# Designing a nanobody against a DUF402 domain-containing protein

The target, a DUF402 domain-containing protein from Actinomycetes: MSATGSDQADRCFVIADEGVQIRKPVTFVDALEGGWYIDLIDLEEAGPKELAVHDLYVDILVPPLGRRYEVLDLDEFADALEDGAIDAATAVRVLRDTQRFIDKHLRNLNQDPPGSWPDFPPAAILGLAELPPFDVAQRT

The starting nanobody (both chains are numbered sequentially): QVQLVESGGGLVQPGGRLRLSCAASGFTFSIHIAQWYRQSPGTERELVAAIFPGLDYTDYGDSVKGRFTISRDNAKTTVYLEMNSLKPEDTATYYCSAFKRKKVYWGRGTQVTVSS

Every structure and binding change described here is a computational prediction, not an experimental observation.

## CDR1 and CDR2

Q: Round 1 makes the CDR1 mutation S30T. What does an extra methyl group do?

A: By the model, the mutant is about as likely to bind as the starting design, which remains the incumbent. Serine and threonine both only graze the target's Asp75. Elsewhere, binder Asp56 loses its salt bridge to target Arg68 and binder Arg101 stops packing on target Asp73, at no evident cost.

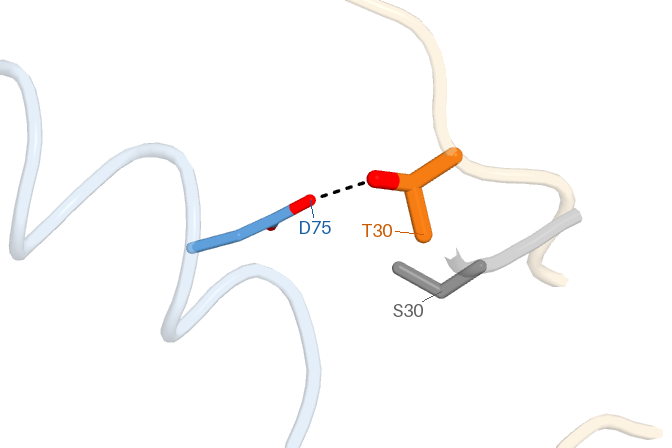
S30T beside target Asp75, with the old side chain in gray, the new one in orange and target residues in blue. Dashes in these pictures mark polar contacts in a single prediction; the text counts only contacts that most of the models share.

Q: Round 2 tries F52N in CDR2. How does a small amide compare with an aromatic ring?

A: The model finds this design less likely to bind. Phe52 rests on the target's Ala31 and Leu32, whereas the asparagine version cannot be placed reliably. That nonpolar loop patch probably needs a hydrophobic partner.

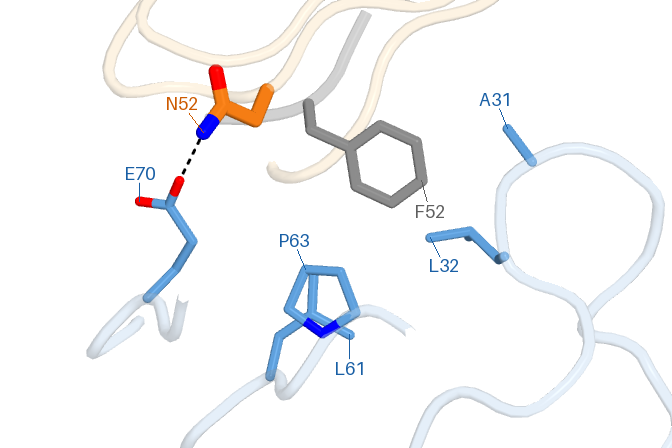
F52N with target Ala31, Leu32, Leu61, Pro63 and Glu70.

Q: What happens next door when round 3 introduces P53I?

A: Binding becomes more likely in the model, and this design is the new incumbent. Pro53 packs on target Leu61 and Glu70, yet Ile53 makes no lasting contact. The gains lie elsewhere: binder Leu55 settles on target Pro63 and Glu70, and binder Gln35 hydrogen-bonds to the backbone of target Ala31. The Asp56 salt bridge and binder Val104's contact with target Phe28 disappear. Removing proline's backbone constraint may let CDR2 sit more favorably.

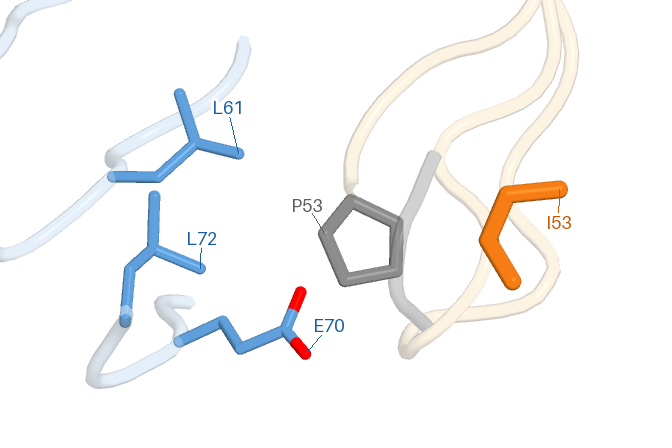
P53I with target Leu61, Glu70 and Leu72.

Q: Round 4 puts a proline further along CDR2, with L55P. How does that fare?

A: It is less likely to bind, by the model, and is discarded. Leu55 spans target Pro63, Arg68 and Glu70, while proline reaches only Glu70. New packing of binder Phe29 on target Glu76 and binder Val104 on target Phe28 apparently cannot make up for the lost coverage.

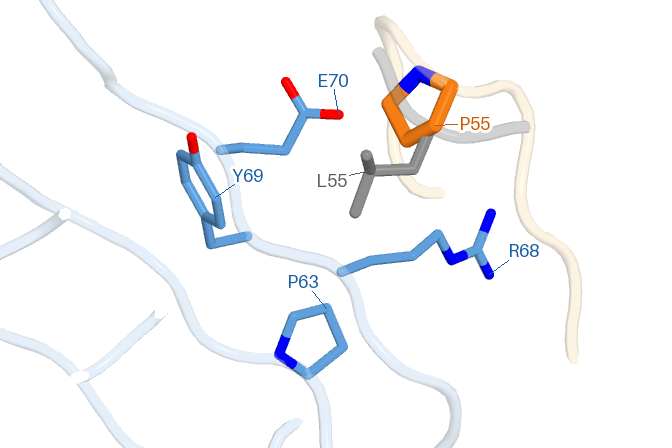
L55P with target Pro63, Arg68, Tyr69 and Glu70.

## Across the three binding loops

Q: Round 5 combines F29Y and Q35M in CDR1 with R101S in CDR3. What is the net effect?

A: The model rates the triple mutant more likely to bind, and all three mutations pass into the incumbent. Phe29 only brushes the target's Asp75, but Tyr29 lies along the helix at Asp75, Glu76 and Asp79, hydrogen-bonding to Asp79. Met35 exchanges glutamine's backbone hydrogen bond for nonpolar packing on target Val29 and Ala31.

Arg101 forms salt bridges with target Asp55, Asp59 and Glu76 and packs on target Tyr57, Asp73 and Glu76; serine offers only hydrogen bonds to Asp73 and Glu76. Binder Leu47 also gains target Ala31, and binder Val104 replaces Ile33 against target Val29. No single mutation can take the credit, but the arginine's salt bridges are dispensable in this combination.

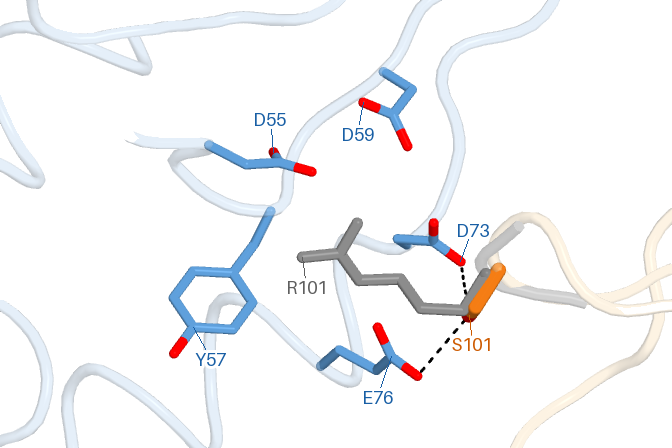
R101S with target Asp55, Tyr57, Asp59, Asp73 and Glu76.

Q: In round 6, Y29F, L55I and F99V arrive together, one in each CDR. What follows?

A: The predicted likelihood of binding falls, so none is kept. Without its hydroxyl, residue 29 loses the bond to target Asp79 and packs only on Asp75. Ile55 retains target Pro63 and Arg68 but misses Tyr69 and Glu70. Phe99 covers target Phe28, Val29, Leu32 and Tyr37, of which valine reaches just Val29.

Binder Tyr57 and Val104 lose contacts too, while binder Lys102 gains packing on target Arg23 and a salt bridge to Asp59. All three mutated sites cover less of the target, so the blame cannot be assigned from this round.

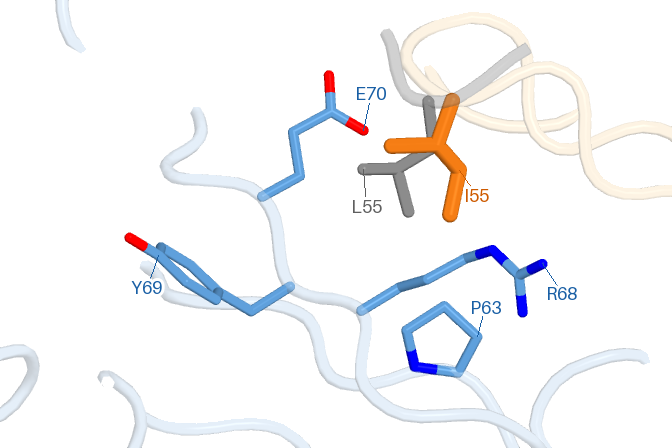
L55I with target Pro63, Arg68, Tyr69 and Glu70.

Q: How does CDR1 respond to an aromatic side chain in round 7, with M35Y?

A: This mutant is less likely to bind than the incumbent, according to the model. Methionine packs against target Val29 and Ala31, whereas tyrosine only skims them and Phe28. Binder Ile33 and Phe99 lose target Leu32, and binder Leu47 loses Ala31, although Lys102 gains the Asp59 salt bridge. A rigid ring may fit this loop less well than a flexible chain and disturb its neighbors.

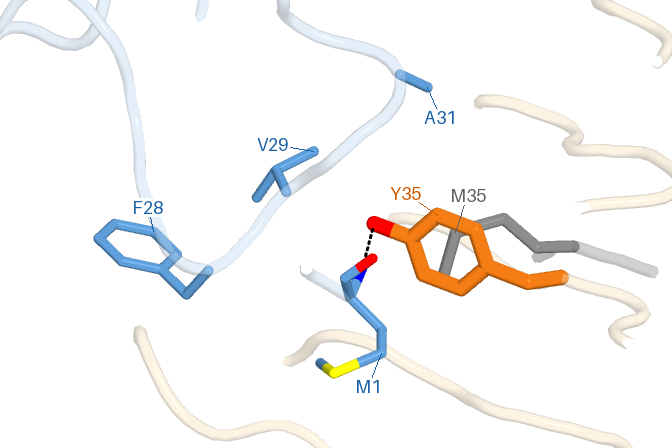
M35Y with target Met1, Phe28, Val29 and Ala31.

Q: Round 8 applies Y29K in CDR1 with G54R and Y57M in CDR2. What do two added positive charges bring?

A: The modelled chance of binding is essentially unchanged, and the incumbent stays. Lys29 still packs on target Asp75 and Glu76 and turns the Asp79 hydrogen bond into a salt bridge. Arg54 packs on and pairs with target Glu70, which glycine hardly reaches. Met57 keeps tyrosine's packing on target Pro63 and Arg68 but loses its bond to the Pro64 backbone, while binder Leu55 gains a backbone bond to Arg68. Gains and losses may cancel, or the salt bridges may barely repay the cost of shedding water.

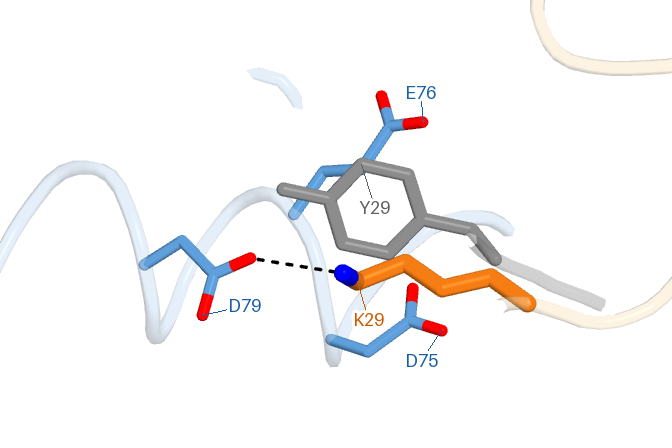
Y29K with target Asp75, Glu76 and Asp79.

## CDR2 and neighboring CDR1

Q: Round 9 enlarges a CDR2 side chain with L55F. What does the model make of it?

A: It judges the design less likely to bind. Like leucine, phenylalanine packs on target Pro63, Arg68 and Glu70. It loses Tyr69 but adds a backbone hydrogen bond to Arg68, and binder Tyr57 gains target Leu65. These contacts do not clearly explain the decline, though the proline and isoleucine variants also suggest that leucine's shape suits this site.

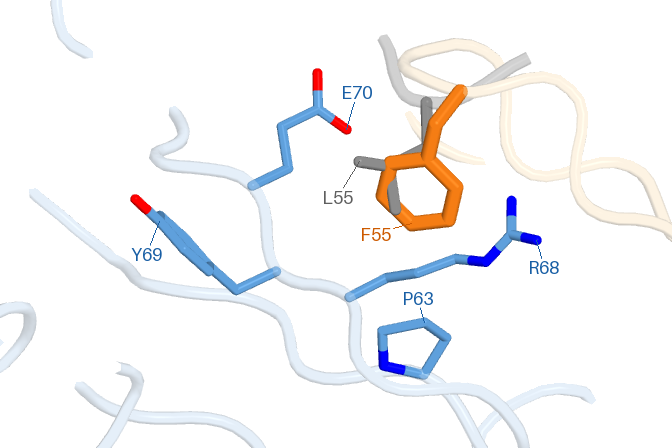
L55F with target Pro63, Arg68, Tyr69 and Glu70.

Q: What about G54Y, the mutation in round 10?

A: Here binding is predicted to be less likely. Despite its size, tyrosine only grazes target Glu70, just as glycine does. Binder Asp56 gains a backbone bond to target Arg68, but in CDR3, Phe99 loses target Leu32 and Lys102 loses target Phe28. The ring seems to earn nothing locally and may shift the binder's position.

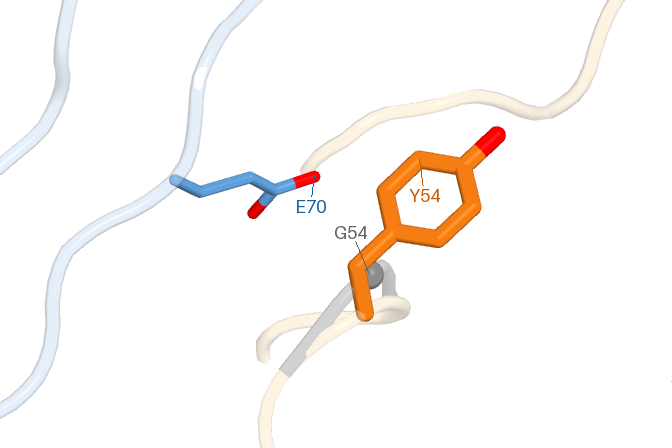
G54Y with target Glu70.

Q: Round 11 moves a branch point in CDR1 with I33L. Does the isomer matter?

A: The two designs are about equally likely to bind in the model, so Ile33 stays. Either side chain packs on target Leu32, suggesting that aliphatic character matters more here than exact shape. Binder Tyr57 loses its packing on target Pro63 and its bond to the Pro64 backbone without a clear penalty.

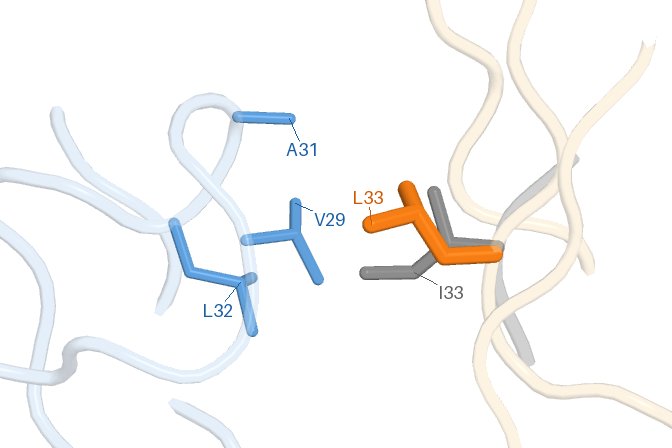
I33L with target Val29, Ala31 and Leu32.

Q: In round 12, F52P swaps one kind of ring for another. What is the result?

A: The model makes binding less likely, and the mutation is dropped. Phe52 now bridges target Leu32, Leu61 and Pro63, while proline holds no stable contact. Binder Met35 also loses target Val29 and Ala31, and framework Tyr37 loses its hydrogen bond to target Asp30. Binder Tyr57 picks up target Pro64, but the wider losses suggest that Phe52 helps seat its neighbors.

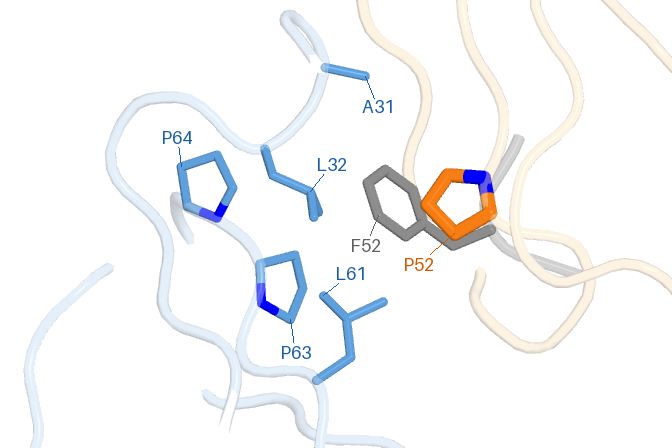
F52P with target Ala31, Leu32, Leu61, Pro63 and Pro64.

## CDR3 and CDR2

Q: Round 13 removes a CDR3 charge with K100S. How does the design fare?

A: It is more likely to bind, by the model, and takes over as the incumbent. Lys100 forms a salt bridge with target Asp73, and serine has no persistent contact at all. However, binder Ser30 now hydrogen-bonds to target Asp75 through both backbone and side chain, and binder Lys102 gains a salt bridge to target Asp59. Phe99 loses target Leu32 and Lys102 loses target Phe28. The shorter side chain may let CDR1 approach the acidic helix more closely.

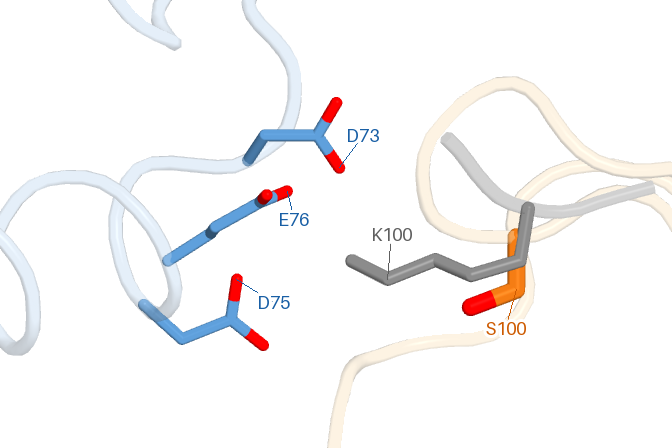
K100S with target Asp73, Asp75 and Glu76.

Q: Round 14 returns to CDR2 with G54L. What does an aliphatic side chain do there?

A: It leaves the design less likely to bind in the model. Leucine packs on target Glu70, which glycine scarcely meets, so the contacts alone do not explain the result. Glycine's backbone freedom may matter, or a greasy group may suit the carboxylate poorly. Either fits the tyrosine result, and arginine's salt bridge could have offset such a cost in round 8.

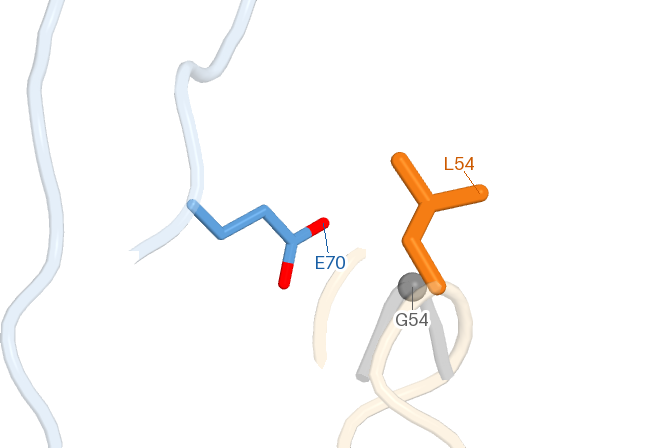
G54L with target Glu70.

Q: What does F99V do on its own, in round 15?

A: The model again finds binding less likely, and Phe99 is retained. Its ring packs on target Phe28, Val29 and Tyr37, while valine touches only Val29. With no other contacts changing, lost aromatic packing is the likely cause, and it probably contributed in round 6 too.

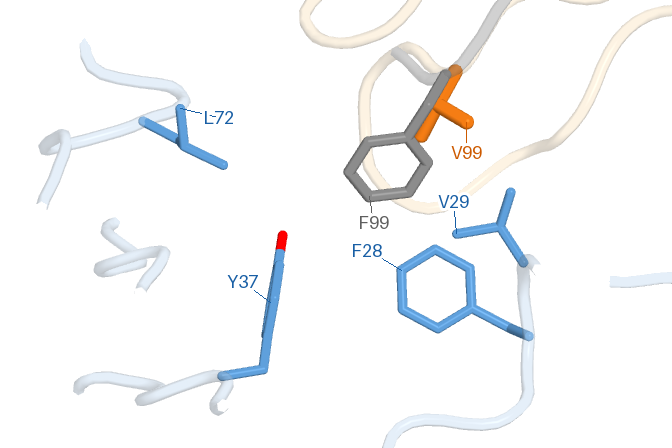
F99V with target Phe28, Val29, Tyr37 and Leu72.

Q: Round 16 tries Y57W in CDR2. What comes of a larger ring?

A: The predicted likelihood of binding holds about level, and the incumbent stands. In this design Tyr57 only brushes target Pro63, Leu65 and Arg68, whereas tryptophan packs on Pro63. Together with the methionine in round 8, this suggests a tolerant position with little influence.

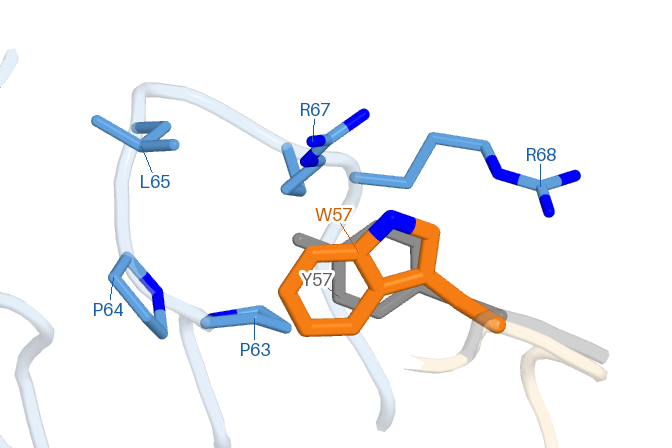
Y57W with target Pro63, Pro64, Leu65, Arg67 and Arg68.

Q: How does a long, charged side chain perform in round 17, with F52R?

A: By the model, this design is less likely to bind. Arginine keeps target Pro63, packs on and forms a salt bridge with Glu70, and hydrogen-bonds to the Arg68 backbone. But it abandons Ala31, Leu32 and Leu61, all covered by phenylalanine. Binder Leu55 also loses target Pro63, while binder Tyr57 gains target Arg67. As with asparagine and proline, leaving the hydrophobic patch uncovered appears costly, even with new polar bonds.

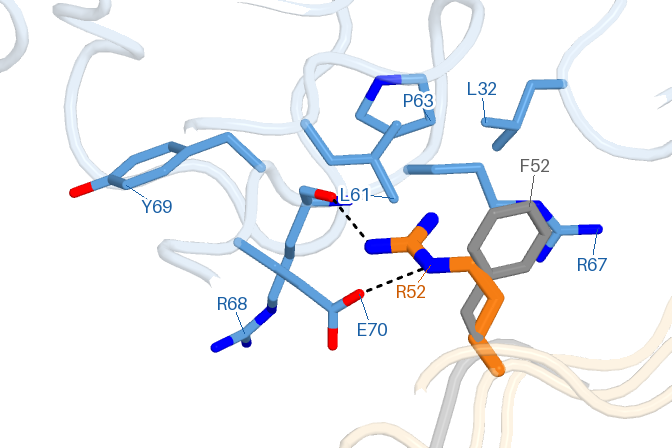
F52R with target Leu32, Leu61, Pro63, Arg67, Arg68, Tyr69 and Glu70.

Q: Round 18 trims a CDR2 carboxylate with D56A. Does anything change?

A: Binding is about as likely as before in the model, so the incumbent keeps Asp56. Neither side chain holds a contact with the target. The aspartate's original salt bridge to target Arg68 has been absent since round 3, which probably leaves little to lose.

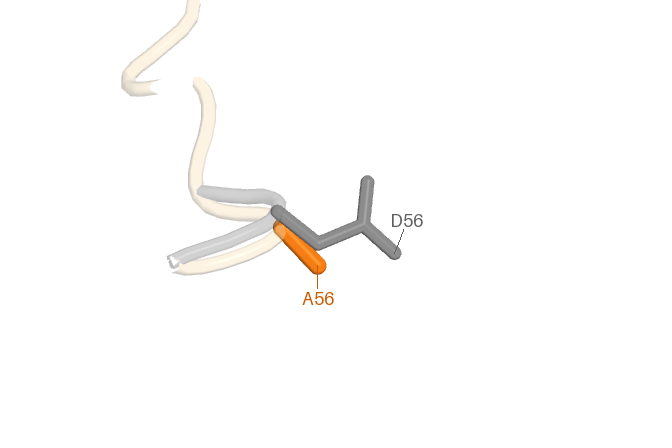
D56A, with no target residue near enough to be drawn.

## What the target wants from a binder

The best design comes from round 13 and carries F29Y, Q35M, P53I, K100S and R101S. By the model, it is far more likely to bind than the starting nanobody, though its predicted interface is only moderately confident.

Its sequence: QVQLVESGGGLVQPGGRLRLSCAASGFTYSIHIAMWYRQSPGTERELVAAIFIGLDYTDYGDSVKGRFTISRDNAKTTVYLEMNSLKPEDTATYYCSAFSSKKVYWGRGTQVTVSS

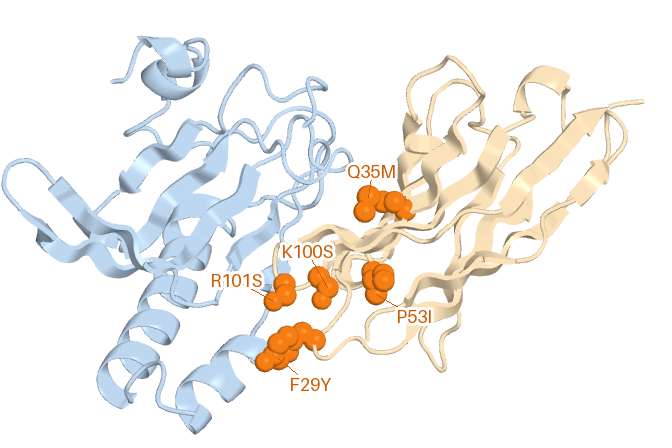
The final complex, with the target in pale blue, the binder in pale orange and side chains that differ from the start as orange spheres.

The predictions favor well-fitted hydrophobic packing. They prefer phenylalanine at binder position 52, over target Ala31, Leu32, Leu61 and Pro63, and at 99, over target Phe28, Val29 and Tyr37. Around these rings they favor leucine at 55 against target Pro63, Arg68 and Glu70, methionine rather than tyrosine at 35 against Val29 and Ala31, and an aliphatic residue at 33. Within CDR2, isoleucine is preferred to proline at 53, and glycine to leucine or tyrosine at 54.

On the target's acidic side, the favored design relies largely on hydrogen bonds: binder Tyr29 to Asp79, Ser30 to Asp75, His32 to Asp73 and Ser101 to Glu76. Framework Tyr37 bonds to target Asp30, and binder Lys102 pairs with target Asp39, Asp55 and Asp59, despite lying near Arg23. His32, Tyr37 and Lys102 are never mutated, so their importance is inferred from contacts alone.

The predictions argue against shrinking either phenylalanine, placing proline at 52 or 55, or adding positive charge simply because the target is acidic: serine outperforms lysine at 100. Binder positions 56 and 57 appear tolerant, with little to gain from the substitutions tried.